# Mutating a minibinder against a tail assembly chaperone

The target was a tail assembly chaperone from an unclassified Caudoviricetes virus.

Target sequence: MRKIVLGKTPKNFKRQVEVTLPDGEKTKIEISFIYRTRTELAKFFSDINAEIEDSVTGKQIESMADLTSVELDADVETLMQIMDGWNLSVDFNEANVRQFCDELPEASLDIVNNYFLGSRVLRTGN

Starting binder: MKKEEVEHDDGDTSALIRVEQVSENIFRAHLYNDGDADLELEFNKKKLEIKVRKSEGSKLSPEENYLFLRLMFRALIRFVLEYIFER

Co-folded model of the target and the binder:
């Protein structure tokens, strides 16, 4: 029987996240997420929503190719603030996260969904 | 006029993202939650500018706002890029 101890929340927690590879095959990666309480999570998303909305509203984009960069920048900014590690063979850092998001364009939102929405829908152990 | 719809249903809320070309240079994504628009994202192809507008009284939680804003970006950007490649 596990006892609940208030004030002793973990720094991070690990989750298996399913991602789709470029050839359509699916695999799971292990991600170390930064733990946030319910109120901390709401504040985090409020802050990042404001940053994204402010950074794009009225901003002149230099070319049509820069539209893809808008999405990629947002992906990287979010993942760097909700993750602190992964089990990939390359180091966890901003450059490698950016390459990961660029090569696997669907993965960023799958990771974010696992972080907060997946916690409410998915049960561990399956 | 082209449009694309993306549906989200998590058991509690059903939402629809509609992306459309409003005019030659204006593309919009709208979020409809129970038939009411909560968020609007607009791309102006001539000015190369993006605008975000929120409905007054929107009831989206911060987490929902993030998810839908990002889904709207993805849908809008892909719709615009497909338009360019078709022309």
């Amino acid at each position: 029987m596990r006892k609940i101890v208030l004030g002793k929340t973990p720094k991070n927690f690990k989750r298996q996240v399913e991602v789709t590879l470029p050839d359509g095959e699916k695999t799971k990666i292990e991600i170390s997420f930064i733990y946030r309480t319910r109120t901390e999570l709401a504040k985090f998303f409020s802050d990042i929503n404001a940053e994204i909305e402010d950074s794009v509203t009225g901003k002149q984009i230099e070319s049509m190719a820069d539209l893809t960069s808008v999405e990629l920048d947002a992906d990287v900014e979010t993942l760097m603030q909700i993750m602190d590690g992964w089990n990939l063979s390359v180091d966890f850092n901003e450059a490698n996260v950016r390459q990961f998001c660029d090569e696997l364009p669907e993965a960023s939102l799958d990771i974010v969904n696992n972080y907060f929405l997946g916690s409410r829908v998915l049960r561990t152990g399956n | 006029m082209k449009k694309e719809e993306v549906e989200h249903d998590d058991g509690d809320t059903s939402a629809l993202i509609r992306v459309e070309q409003v005019s030659e240079n204006i593309f919009r994504a709208h979020l409809y939650n129970d038939g009411d628009a909560d968020l609007e994202l607009e791309f102006n192809k001539k000015k190369l500018e993006i605008k975000v507008r929120k409905s007054e009284g929107s009831k989206l939680s911060p987490e929902e706002n993030y998810l839908f804003l990002r889904l709207m970006f993805r849908a809008l950007i892909r719709f615009v890029l497909e338009y360019i490649f078709e022309r």

All structures and outcomes here were computed predictions, and none was measured at the bench.

## Mutant 1

Changing P to V at position 62, early in the binder's helix, reduced predicted binding. Like the proline, valine lay against target A42, F45 and S46 and made a backbone hydrogen bond to N49. Those contacts did not explain the loss, but proline often suits the first turn of a helix, so backbone shape may have mattered.

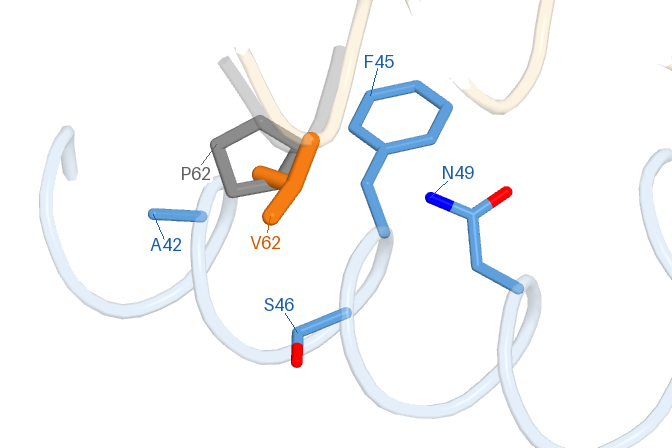
P to V at binder position 62 beside target A42, F45, S46 and N49, with the old side chain gray, the new one orange and target residues blue. The close-ups each come from a single predicted structure, whose polar contacts are dashed; a bond that most other predictions lack is treated as absent in the text.

## Mutant 2

With K to R at position 47 and Y to R at position 66, the binder ranked far worse and could no longer be placed reliably. Loop residue K47 had made only a backbone hydrogen bond to target Q60, whereas Y66, on the helix, had nestled among target F45, I48, I52, T78 and V112. Putting a charge into that largely nonpolar pocket was the likelier cause, although neither mutation was tested alone.

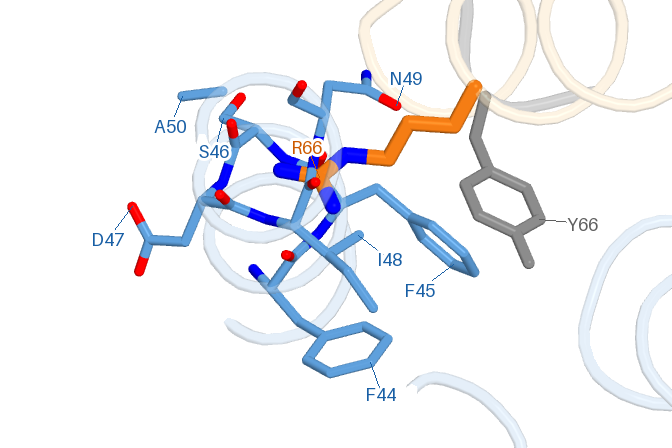
Y to R at position 66, laid onto the earlier pose, with target residues F44 through A50.

## Mutant 3

P to I at position 62 lowered predicted affinity. Isoleucine kept the contacts with target F45, S46 and N49 but lost A42. Like valine, it branches close to the backbone, and its extra nonpolar bulk apparently could not replace the proline ring.

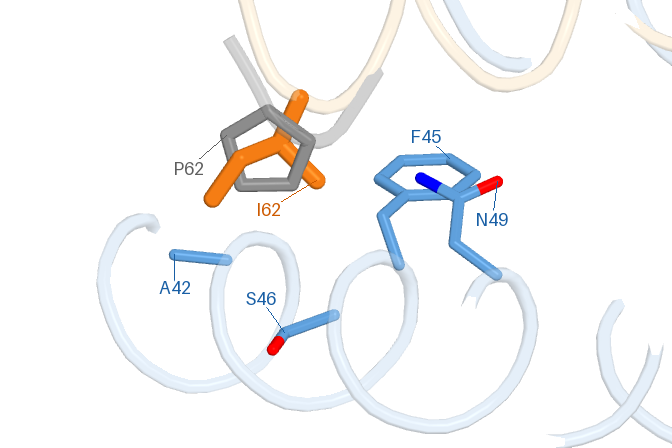
P to I at position 62, with target A42, F45, S46 and N49.

## Mutant 4

F to R at position 43 and L to Q at position 48, on neighboring strands, left predicted binding essentially unchanged, and the starting design remained the running best. F43 had touched target M64 and L67, while arginine instead hydrogen-bonded to the backbone of target K59. Glutamine rested against target Q60, giving up the leucine's packing and backbone pairing with I61. This edge of the interface seemed able to trade nonpolar contacts for polar ones.

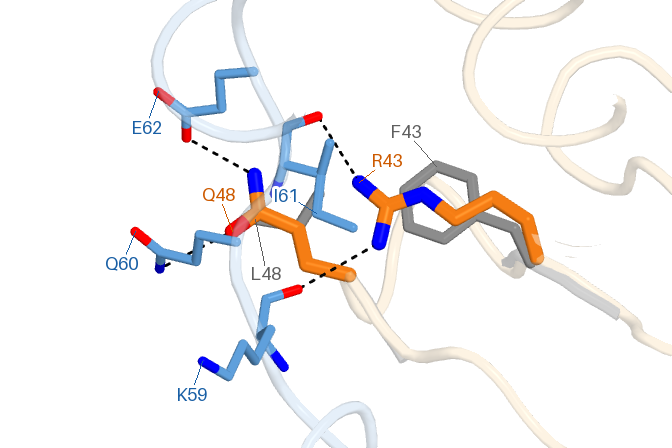
F to R at position 43 and L to Q at position 48 near target K59 through E62, with the old binder laid onto the new pose.

## Mutant 5

The mutant carrying E to D at position 49 and L to Q at position 69 was predicted to bind more weakly. On the strand, E49 had only grazed the target loop from G58 to Q60, and aspartate settled against G58. On the helix, L69 had leaned on target E53, which glutamine hardly reached. Binder N65 also lost its hydrogen bond to E53, so loosening around that residue may have been the cost.

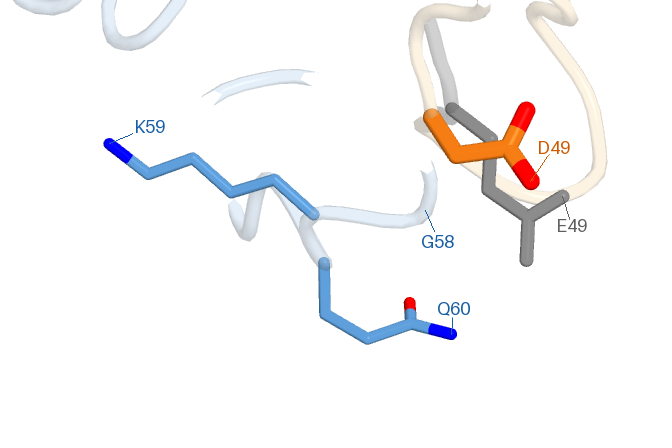
E to D at position 49, with target G58, K59 and Q60.

## Mutant 6

P to H at position 62, together with L to K at position 67, ranked worse. Histidine held on to target F45, S46 and N49 but not A42. Further along the helix, lysine only skimmed target N113 and F116, as leucine had. The result fitted a preference for proline at 62, though the lysine could have contributed.

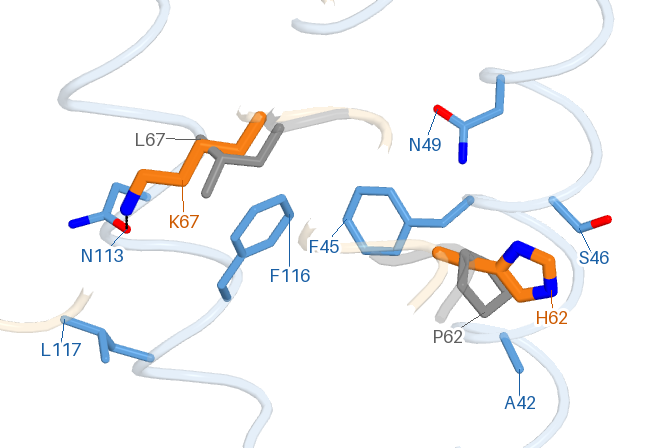
P to H at position 62 and L to K at position 67, with target A42, F45, S46, N49, N113, F116 and L117.

## Mutant 7

Predicted affinity decreased with N to Q at position 65 and R to H at position 70, both on the helix. N65 had touched target N49 and hydrogen-bonded to E53, but glutamine kept only a faint contact with N49. R70 had formed a salt bridge with target D75 and a hydrogen bond to the E71 backbone, and had touched A74 and L109. Histidine retained only L109, probably being too short and too weakly charged for this acidic patch.

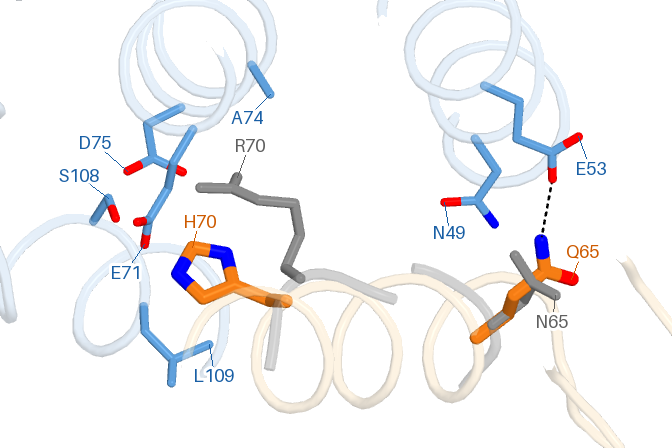
N to Q at position 65 and R to H at position 70, with target N49, E53, E71, A74, D75, S108 and L109.

## Mutant 8

E to D at position 63 and Y to H at position 66 gave a mutant that ranked worse, with no dependable binding arrangement. On the helix, E63 had lain across target F45 and F116, beside the pocket holding Y66. Histidine is aromatic but smaller and more polar than tyrosine, and plausibly suited that pocket poorly. The aspartate's share could not be separated.

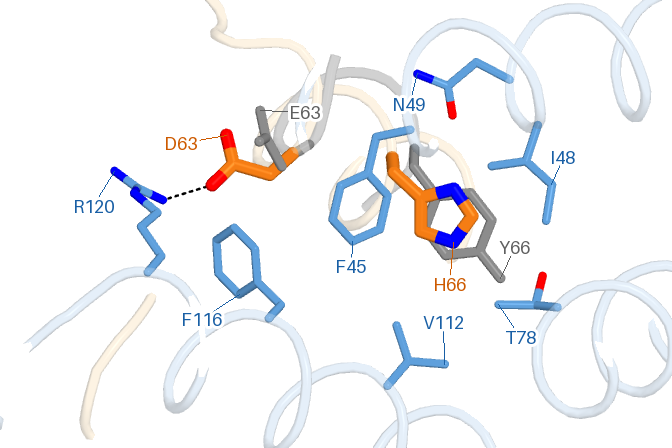
E to D at position 63 and Y to H at position 66, with target F45, I48, N49, T78, V112, F116 and R120.

## Mutant 9

Combining N to Q at position 65 with R to H at position 74 reduced predicted binding. This time glutamine preserved the asparagine's contacts with target N49 and E53. Histidine hydrogen-bonded to target E71 but gave up the arginine's salt bridge to E106 and its contact with L109. Binder R78, a helical turn away, lost its own bridge to E106, suggesting that this acidic site favored long, positive side chains.

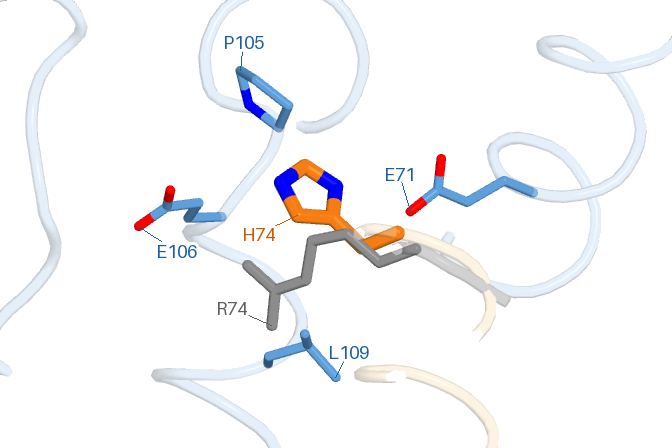
R to H at position 74, with target E71, P105, E106 and L109.

## Mutant 10

V to A at position 80 and I to P at position 84 ranked about level with the running best and were not kept. Late in the helix, V80 had touched target L67 and I84 had touched M64, whereas neither replacement made a lasting contact. The binder shifted, bringing its D10 against target R120 and its L48 against Q60 and E62, which may have offset the losses.

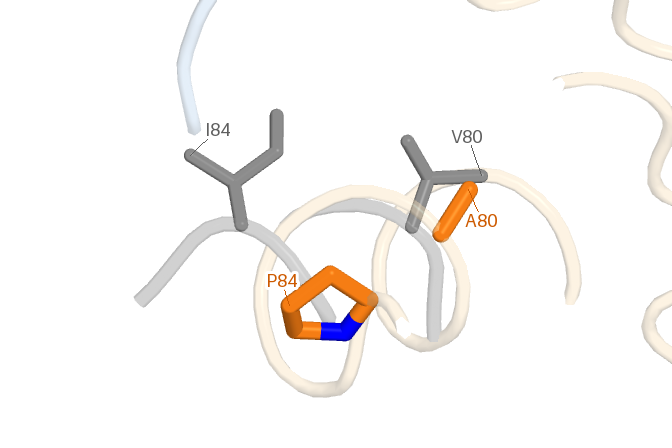
V to A at position 80 and I to P at position 84, with the old binder laid onto the new pose and no target residue near enough to draw.

## Mutant 11

With N to E at position 65 and Y to F at position 66, the binder was predicted to bind more weakly. Glutamate replaced the hydrogen bond to target E53 with a close approach of like charges. Phenylalanine stayed in the pocket among target F45, I48, T78 and V112, though it lost I52 and the hydrogen bond to T78. Repulsion was a plausible cause, but the pair left the phenylalanine's effect unresolved.

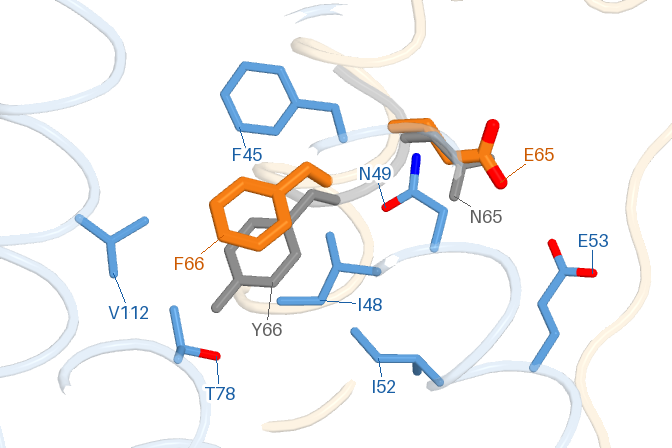
N to E at position 65 and Y to F at position 66, with target F45, I48, N49, I52, E53, T78 and V112.

## Mutant 12

L to K at position 48 improved predicted binding, and this mutant became the running best. Lysine preserved the strand's backbone pairing and side-chain contact with target I61, and added a salt bridge to E62. It probably suited the spot because its hydrocarbon stem could stand in for leucine while its charged tip reached the acidic neighbor.

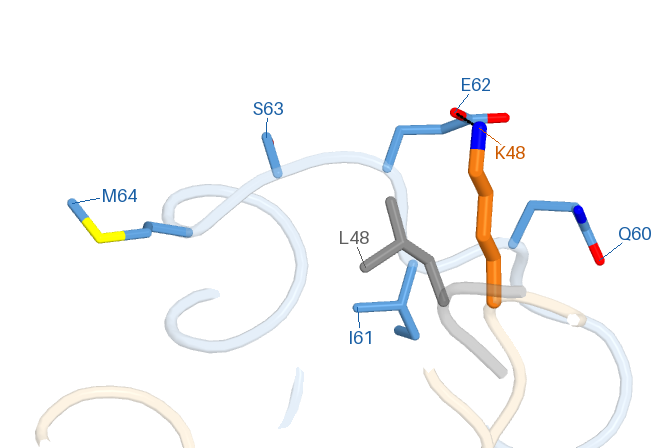
L to K at position 48, with target Q60, I61, E62, S63 and M64.

## Mutant 13

V to Y at position 52 and E to D at position 63 ranked far worse than the running best. On the strand, tyrosine touched target E53 as valine had, but binder K54 lost its salt bridge to E53 and binder I50 lost target V56. The large ring may have disturbed its neighbors. Aspartate stayed against target F45 and F116 but lacked the bridge to R120 that E63 made in the running best, so either mutation could have contributed.

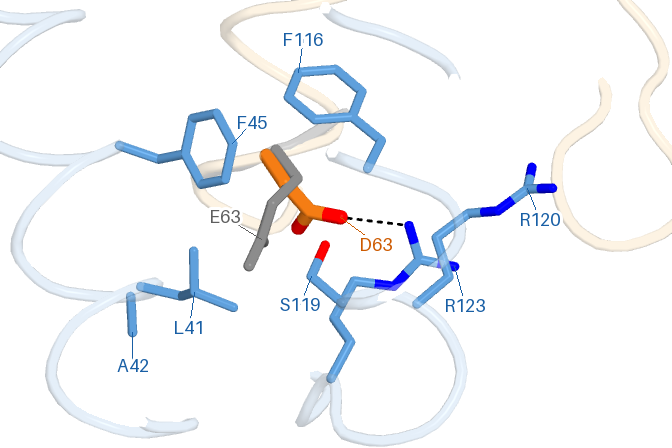
E to D at position 63, with target L41, A42, F45, F116, S119, R120 and R123.

## Mutant 14

Predicted affinity increased with Y to F at position 66 and F to I at position 73, and both joined K48 in the running best. F66 gave up target I52 and the hydrogen bond to T78, but reached Y115 and made a backbone hydrogen bond to N49. Two helical turns along, I73 kept the contact with target V56 and exchanged V70 for E71. The pair may have seated the helix better, though neither earned the credit alone. The pocket evidently could do without the tyrosine hydroxyl, which cast more suspicion on E65 in mutant 11.

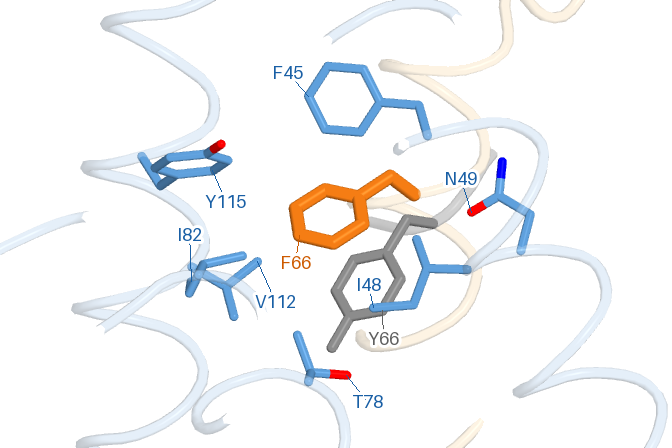
Y to F at position 66, with target F45, I48, N49, T78, I82, V112 and Y115.

## Mutant 15

The mutant with E to D at position 63 and V to L at position 80 was predicted to bind more tightly and became the running best. E63 had by then been paired with target R123, and aspartate bridged both R120 and R123 while still touching F45 and F116. Leucine met target L67, as valine had, and generally suits a helix better. Either could have helped. Aspartate's tolerance here pointed toward its partner mutations in mutants 8 and 13, although the backgrounds differed.

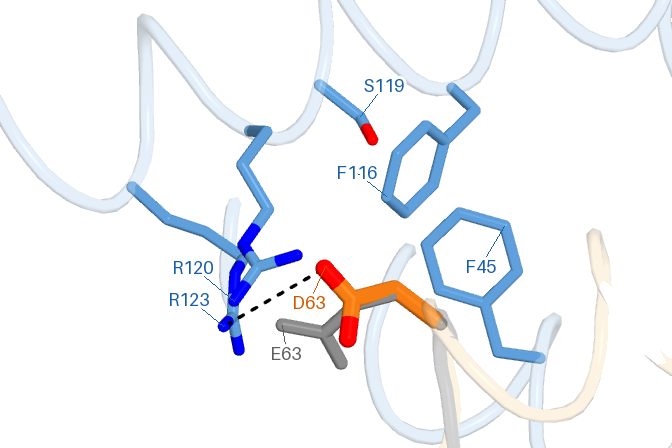
E to D at position 63, with target F45, F116, S119, R120 and R123.

## Mutant 16

I to L at position 50 ranked worse. Leucine kept the strand's contacts with target V56 and I61, and added V70 and backbone hydrogen bonds to G58 and K59. Elsewhere, binder K48 lost target E62 and binder I73 lost V56. The contacts gave no clear explanation, though isoleucine's preference for strands may have counted.

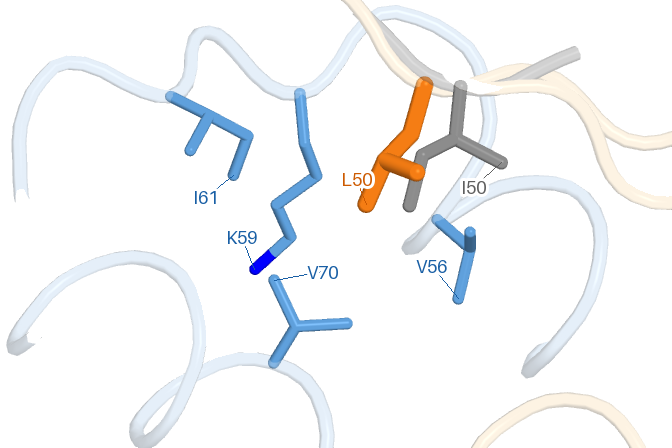
I to L at position 50, with target V56, K59, I61 and V70.

## The best design and what the target favored

Mutant 15 was the best overall. It ranked far better than the start, with a confidently predicted interface, and carried L to K at position 48, E to D at 63, Y to F at 66, F to I at 73 and V to L at 80.

Final binder: MKKEEVEHDDGDTSALIRVEQVSENIFRAHLYNDGDADLELEFNKKKKEIKVRKSEGSKLSPDENFLFLRLMIRALIRFLLEYIFER

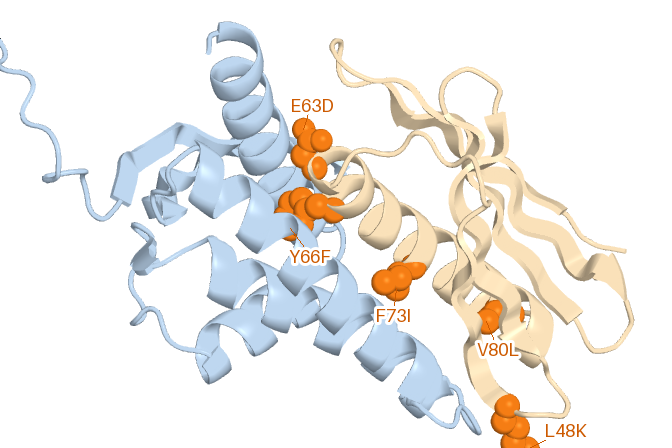
The final complex, with the target pale blue, the binder pale orange and side chains that differ from the start as orange spheres.

The predictions favored a helix anchored by a large, mostly nonpolar aromatic ring at position 66, in the pocket of target F45, I48, T78, V112 and Y115. Aliphatic side chains at binder positions 73, 77, 80 and 81 covered the surface around target V56, M64, L67 and V70, although the helix's far end tolerated change. Alongside, the strand did best with isoleucine at 50 and lysine at 48, paired with target I61 and next to E62.

Around this core, the predictions favored complementary charge: aspartate at 63 facing target R120 and R123, and arginines at 74 and 78 facing target E71 and E106. Proline at 62, asparagine at 65, leucine at 69 and arginine at 70 were best left in place. The choices to avoid, mostly inferred from paired mutations, were arginine or histidine at 66, histidine at 70 or 74, an acid at 65 beside target E53, and a bulky ring at 52.